Target, the energy transducer TonB from Algoriphagus: MKRVLRTSFTFLLTLGMMIYGVNALAQESTVSATEAHTLEQMPEPPGGMKDWMFSHLAKNLRYPETARDKGIEGTVIVKFIVEKDGSISEAQILRGIGGGCDEEAIRVLQLSPKWKAGVKDGATVRTEMRLPIRFKLG

Starting binder, a 116-residue nanobody (VHH): EVQLVESGGGLVQAGGSLRLFCAASGFTLSIYSMAWLRQAPGKRREWVALITTGGRTKYADSVKDRFTISRDNAKNTVSLQMNSLKPEDTAIYFCARGIPGVYSLWGQGTQVTVSS

The two are predicted to dock like this:
């Protein structure tokens, strides 16, 4: 987000500083997926991402009956937030394939135990994640 | 059929209020972010408001504090309460599924006309 800088500082003693009055500066910030390279530690599910992708999904992912009957396959892209306490919030679909797979991807993600939170500058931070969840028949 | 259908548009005097509704069918609304956009005559379509799956909202500066987006996941609907309307709010208003830059479904639009 671009900042608008005002040059008339003295008028803004009233404007102040603005601009912000803002004890609201304490609002939470979220490290976006595109900024993930700035993290000292990426969020991780228990046991690590590889184990989560192979074990958690294999154990819990159900192929929806409609999708199976119609031969629907593909990858659902889910976006979500790993909170500072490791909980998952704001899960949503970025790219769906239909047939109930999109709802199933959300359900399985929400079954996850808490994750390790991301770390930036020595502190846990809210971190945006994007995950592919593959549905394949056979 | 997967679709979004807007309603609630009409003619209103400046300073008035209007509430738009967007009905979703064929998909589960609760797993998508939803947005309202608008297109005034001769202008490009512009983003107006966004509501996330978690209920967080964001607004274009031009409508902030006058418009309120909300969702009712049980009814599979999104609404836009528009207060203190101005002639420059005259536009076709569209409901869209997704987030800015990644919209996957659009409604047909509903006309809002604000007269002086």
């Amino acid at each position: 987000m671009k900042r608008v800088l005002r040059t008339s500082f003295t008028f803004l003693l009233t404007l102040g500083m603005m601009i912000y009055g803002v004890n609201a500066l304490a609002q939470e910030s979220t490290v976006s997926a595109t900024e993930a390279h700035t993290l000292e530690q990426m969020p991780e599910p228990p046991g690590g991402m590889k184990d989560w992708m192979f074990s958690h999904l294999a154990k819990n992912l159900r192929y929806p009956e409609t999708a199976r009957d119609k031969g629907i396959e593909g990858t659902v892209i889910v976006k979500f937030i790993v909170e500072k306490d490791g909980s998952i919030s704001e899960a949503q679909i970025l790219r769906g394939i239909g047939g109930g797979c999109d709802e199933e991807a959300i359900r399985v993600l929400q079954l996850s135990p808490k994750w390790k939170a991301g770390v930036k500058d020595g502190a846990t931070v809210r971190t945006e994640m994007r995950l592919p969840i593959r549905f394949k028949l056979g | 059929e997967v679709q979004l259908v807007e309603s609630g548009g009409g003619l209103v005097q400046a300073g008035g209020s209007l509430r738009l509704f967007c009905a979703a069918s064929g998909f589960t609304l609760s797993i998508y972010s939803m947005a309202w956009l608008r297109q005034a005559p001769g202008k490009r379509r512009e983003w107006v408001a966004l509501i996330t799956t978690g209920g967080r909202t964001k607004y274009a500066d031009s409508v902030k504090d006058r418009f309120t987006i909300s969702r009712d996941n049980a009814k599979n609907t999104v609404s836009l309460q528009m207060n203190s309307l101005k002639p420059e709010d005259t536009a076709i208003y569209f409901c869209a599924r997704g987030i800015p830059g990644v919209y996957s479904l659009w409604g047909q639009g509903t006309q809002v006309t604000v007269s002086s």

The target site spans strand residues Lys79, Gln92, Ile93, Leu94 and Arg130, helix residues Asp102, Glu103 and Ile106, and loop residues Val22, Ala26, Gln27, Glu28, Glu90, Ala91 and Arg126. Numbering runs sequentially along each chain, so the nanobody positions follow no antibody scheme. All structures here are predicted, and the binding outcomes are computed from them rather than measured. Each step makes one mutation in the parent sequence, meaning the best design up to that point.

The first step is Y32S, in the binder's CDR1. Benchmarked against the parent sequence, this variant ranks lower for predicted binding. Serine keeps a hydroxyl group but gives up the aromatic ring and most of the side chain's surface. Neither the starting nanobody nor the variant can be placed reliably on the target, so no particular contact explains the drop. Tyr32 stays.

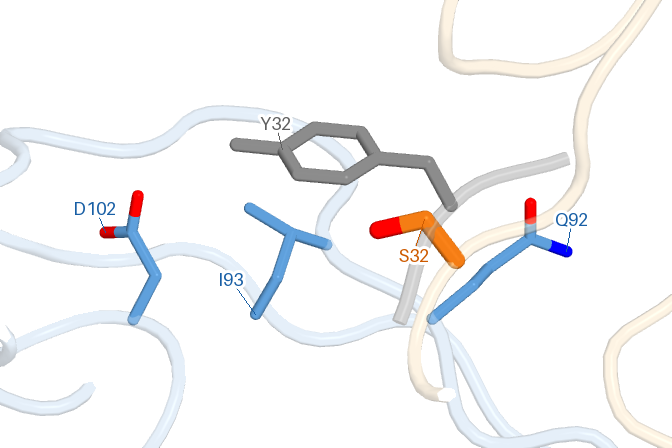
Y32S near target Gln92, Ile93 and Asp102, with the old side chain in gray, the new one in orange and target residues in blue. Only one of the repeated predictions is pictured each time, with dashes for its possible hydrogen bonds; the text counts only contacts that most of the models share.

Next is T53I, in CDR2, which is predicted to underperform the parent sequence. Isoleucine is branched like threonine, but it is larger and has no hydroxyl for hydrogen bonding. That loss of polarity may matter, though the binding geometry is too uncertain in both models to tell. Thr53 is kept.

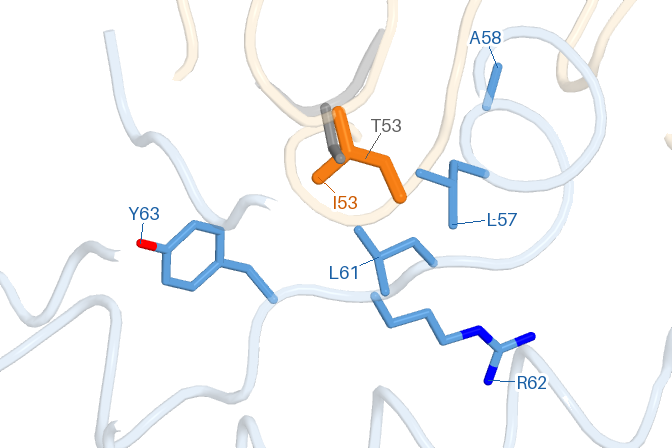
T53I with target Leu57, Ala58, Leu61, Arg62 and Tyr63, the old binder overlaid on the new pose.

With S30K, the binder's modelled hold on the target loosens. The mutation replaces a small polar residue in CDR1 with a long, flexible, positively charged one. Again there is no trustworthy pose before or after, which leaves the cause open. The parent sequence keeps Ser30.

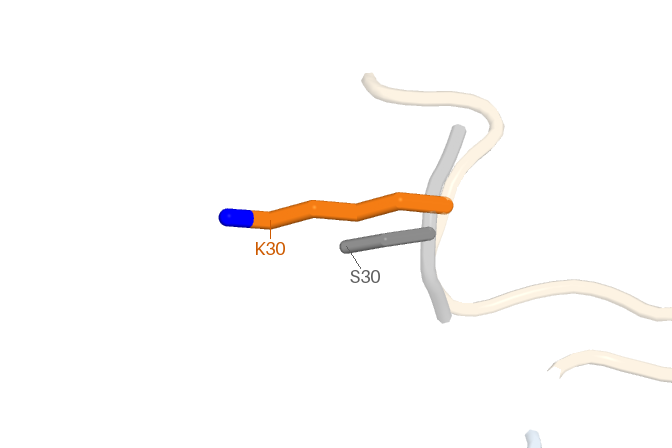
S30K, with no target residue close enough to be drawn.

Let's talk about I99D, in CDR3. It helps predicted binding to the target. With isoleucine here the nanobody has no well-defined placement, whereas with aspartate it settles into a pose in which Asp99 forms a salt bridge with target Lys79. The likely reason is that a lysine's charged tip needs a polar partner, which a hydrocarbon side chain cannot supply. I99D is carried forward into the parent sequence.

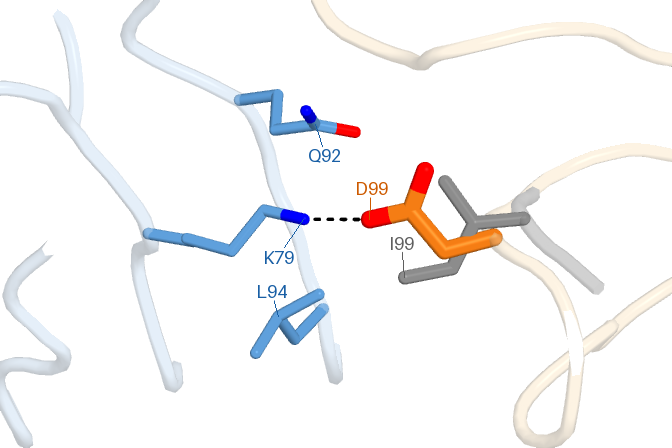
I99D beside target Lys79, Gln92 and Leu94.

For S33D, back in CDR1, expected affinity is severely compromised. In the parent sequence, Ser33 hydrogen bonds to target Gln92 through both its backbone and its side chain. With aspartate, the complex can no longer be modelled with confidence. A plausible reading is that this spot tolerates a negative charge poorly, since a carboxylate is costly to strip of water unless it meets a positive partner. The mutation is dropped.

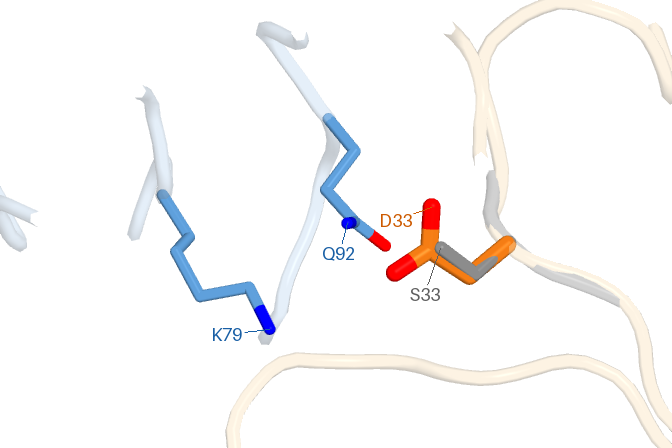
S33D with target Lys79 and Gln92, the variant overlaid on the earlier pose.

Benchmarked against the parent sequence, the D99Q variant ranks about equally for predicted binding. The salt bridge from this CDR3 position to target Lys79 becomes a hydrogen bond, and elsewhere binder Tyr32 gains a hydrogen bond to target Asp102. This suggests that a neutral polar group can also serve Lys79, although the new Tyr32 contact may be making up for some loss. With no clear gain, Asp99 stays.

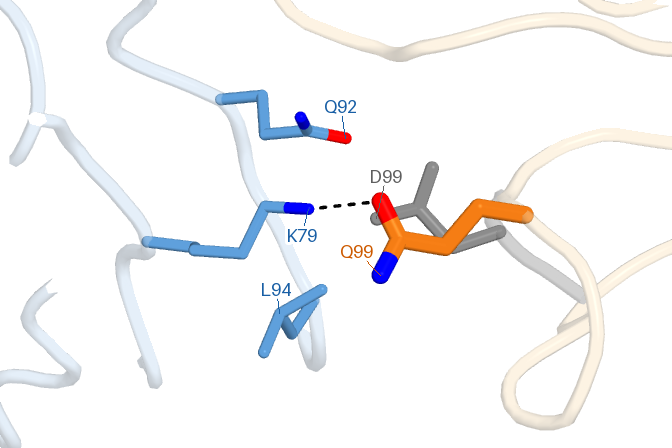
D99Q with target Lys79, Gln92 and Leu94, the old binder overlaid on the new pose.

The next mutation is I31H, in CDR1, and its computed standing is far below that of the parent sequence. Ile31 makes a backbone-to-backbone hydrogen bond with target Ile93, and it nestles against Ile93 and the helix residues Asp102, Glu103 and Ile106. The histidine variant has no dependable pose. Histidine offers the same backbone groups, so the side chain is the probable culprit: a flat, polar ring is a poor substitute for a branched aliphatic group next to the target's isoleucines. Ile31 is retained.

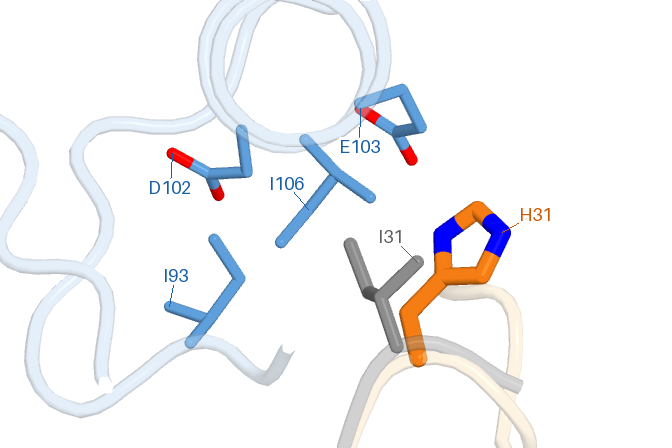
I31H with target Ile93, Asp102, Glu103 and Ile106, the variant overlaid on the earlier pose.

With T28V, also in CDR1, the predicted hold on the target loosens sharply. Thr28 rests against Glu103 on the target helix and hydrogen bonds to it, while the valine variant cannot be docked with any certainty. This is an informative comparison because valine has almost the same shape as threonine, with a methyl in place of the hydroxyl. The hydrogen bond therefore looks like the important part of this contact. Thr28 stays.

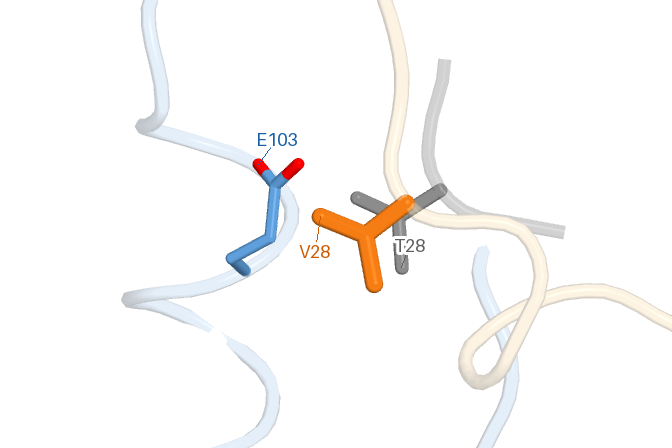
R56L is not shown here, only T28V beside target Glu103.

Now consider R56L, in CDR2. It badly hurts predicted binding. The only notable feature of Arg56 in the parent's model is its closeness to target Arg126, a like charge, so removing it might be expected to relieve repulsion. Instead, the leucine variant loses its defined pose. The contacts do not explain this result, and Arg56 is kept.

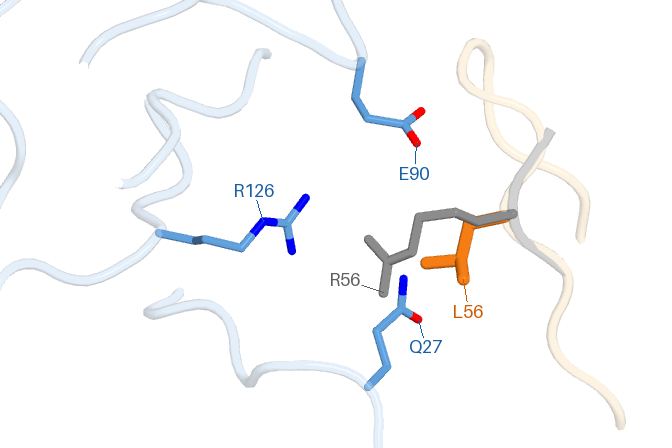
R56L with target Gln27, Glu90 and Arg126, the variant overlaid on the earlier pose.

For T53E, computed affinity is heavily compromised. In the current parent sequence, this CDR2 threonine hydrogen bonds to the backbone of target Ala91 and sits against Ala91 and Gln92. With glutamate, no convincing complex emerges. A close approach to the target's main chain probably suits a short hydroxyl-bearing residue, whereas glutamate is longer and charged, and its side chain cannot normally donate a hydrogen bond. The parent sequence is unchanged.

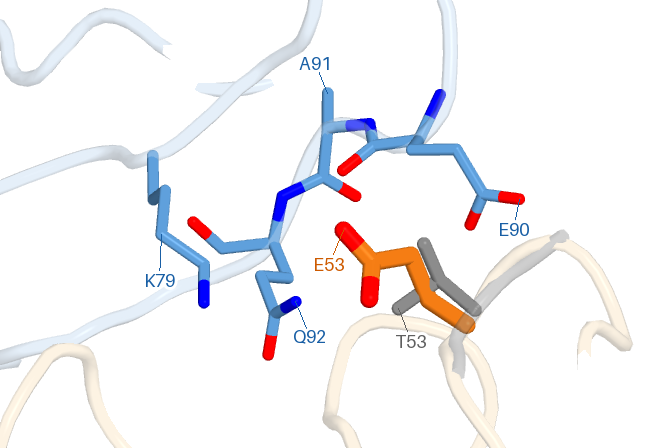
T53E with target Lys79, Glu90, Ala91 and Gln92, the variant overlaid on the earlier pose.

Compared with the parent sequence, the S33H variant ranks higher for predicted binding. The backbone hydrogen bond from this CDR1 position to target Gln92 survives. Serine's side-chain hydrogen bond goes, but the histidine ring now lies against target Glu90 and Gln92, and the added packing appears to outweigh the loss. Since a larger residue fits, the earlier trouble with aspartate more likely comes from its charge, particularly with Glu90 nearby. His33 joins Asp99 in the parent sequence.

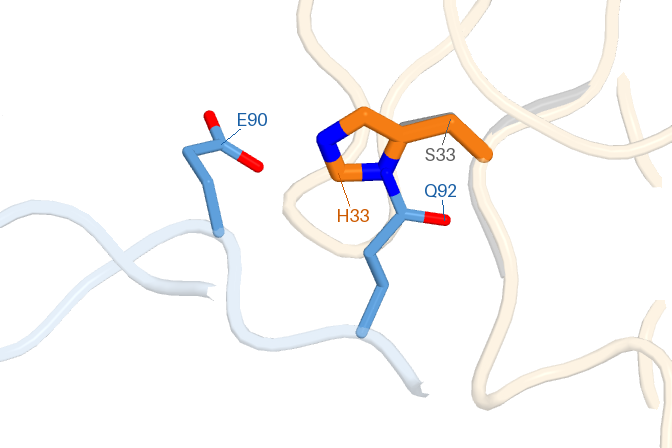
S33H with target Glu90 and Gln92, the old binder overlaid on the new pose.

Then comes R56N, which is predicted to underperform the new parent sequence by a wide margin. In this background, Arg56 of CDR2 forms salt bridges with target Glu83 and Glu90 while still lying near Arg126. Asparagine is short and neutral, and the variant's placement becomes unreliable. Losing those bridges may contribute, but it is unlikely to be the whole story, because leucine also fares badly in a parent that shows no such bridges. Arg56 remains.

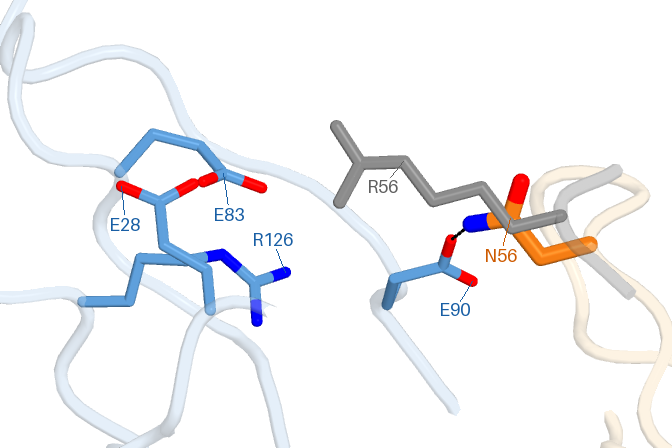
R56N near target Glu28, Glu83, Glu90 and Arg126.

With T53N, the modelled grip on the target weakens greatly. Threonine's hydrogen bond to the target Ala91 backbone and its packing against Ala91 and Gln92 give way to a complex with no settled geometry. Asparagine is neutral and can donate hydrogen bonds, so polarity alone seems insufficient here. Taken with the isoleucine and glutamate results, this points to a need for both threonine's compact shape and its hydroxyl. Thr53 stays.

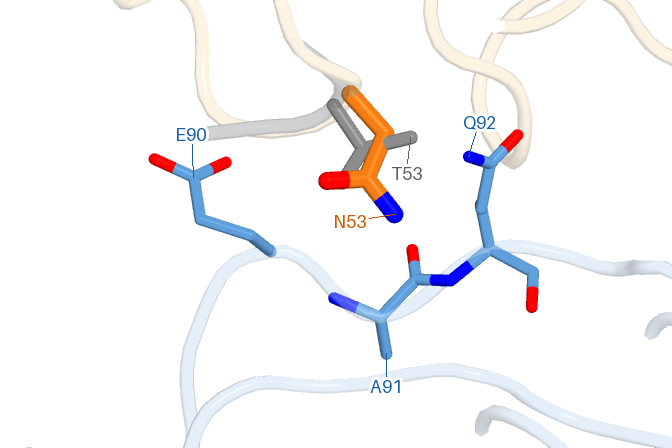
T53N with target Glu90, Ala91 and Gln92, the variant overlaid on the earlier pose.

Let's turn to G101E, in CDR3. It helps predicted binding a great deal. Gly101 makes no consistent contact with the target, whereas Glu101 forms salt bridges with target Lys79 and Arg130 and packs against Val22 and Leu94. Glutamate seems well suited to this mixed patch, since its methylene groups can lie along hydrophobic residues while its carboxylate reaches the basic ones.

The pose also shifts, bringing binder Val102 against target Leu94 and costing binder Arg56 its salt bridge with target Glu90. The gain may therefore reflect the rearranged interface as well as the new side chain. Glu101 is carried forward with His33 and Asp99.

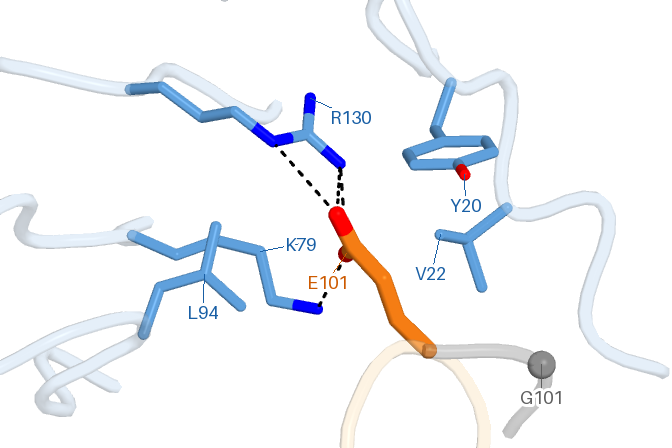
G101E among target Tyr20, Val22, Lys79, Leu94 and Arg130.

For I31R, predicted affinity is severely compromised. Arginine might look like a natural partner for target Asp102 and Glu103, but Ile31 also touches the hydrophobic Ile93 and Ile106 and pairs its backbone with that of Ile93. The arginine variant yields no credible pose. As with histidine, the inference is that this CDR1 position depends on a snug nonpolar fit despite the acidic neighbours. Ile31 is kept.

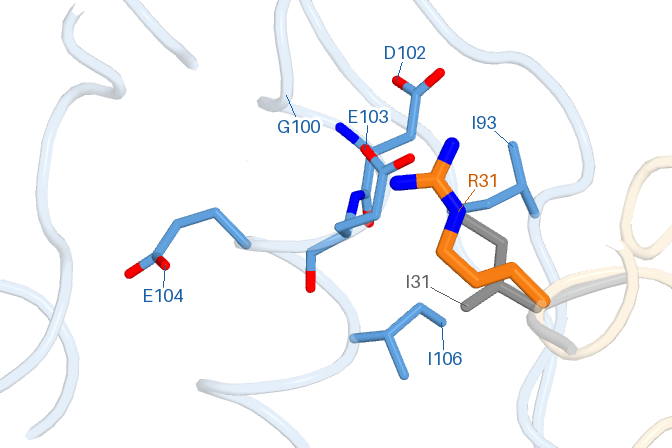
I31R with target Ile93, Asp102, Glu103, Glu104 and Ile106, the variant overlaid on the earlier pose.

Benchmarked against the parent sequence, the Y32L variant ranks far lower for predicted binding. Tyr32 in CDR1 packs against target Ile93, while leucine only grazes Gln92 and Ile93. The binder shifts, and its Arg97 picks up a hydrogen bond to the target Ile93 backbone, which evidently does not compensate. With serine also ranking lower here, neither a hydroxyl nor hydrophobicity alone appears to replace the broad aromatic side chain. Tyr32 stays.

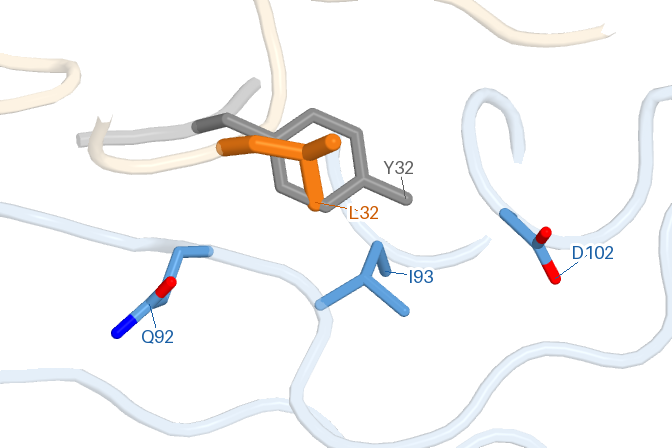
Y32L near target Gln92, Ile93 and Asp102.

The best design overall is S33H+I99D+G101E. It ranks far above the starting nanobody for predicted binding, and its interface is modelled with confidence.

Final sequence: EVQLVESGGGLVQAGGSLRLFCAASGFTLSIYHMAWLRQAPGKRREWVALITTGGRTKYADSVKDRFTISRDNAKNTVSLQMNSLKPEDTAIYFCARGDPEVYSLWGQGTQVTVSS

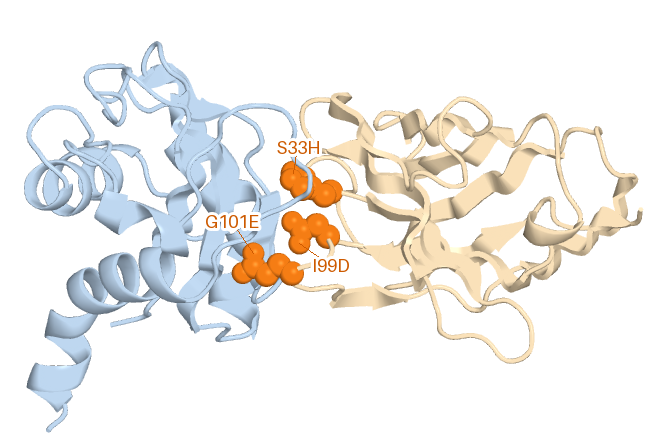
The whole final complex, with the target in pale blue, the binder in pale orange and the side chains that differ from the start as orange spheres.

Against this target, the predictions favor a binder that lays CDR1 and CDR2 along the target stretch from Glu90 to Ile93 and against the neighbouring helix. In CDR1, that means a hydroxyl at position 28 for target Glu103, a branched aliphatic residue at 31 against Ile93 and Ile106, an aromatic ring at 32 on Ile93, and histidine at 33 against Glu90 and Gln92. In CDR2, they favor threonine at 53 for the target Ala91 backbone, and arginine at 56 for reasons the contacts leave unclear. Binder Thr52 and the Gly54 backbone also hydrogen bond to target Glu90, though neither position is tested.

In CDR3, the predictions favor acidic or polar side chains facing the target's basic patch. Aspartate or glutamine at 99 serves Lys79, and glutamate at 101 reaches Lys79 and Arg130, with binder Val102 alongside on target Leu94. They disfavor histidine or arginine at 31, smaller residues at 32, negative charge at 33 or 53, a hydrophobic residue at 28, 53 or 99, asparagine at 53, and replacing Arg56 merely because it sits near a like charge.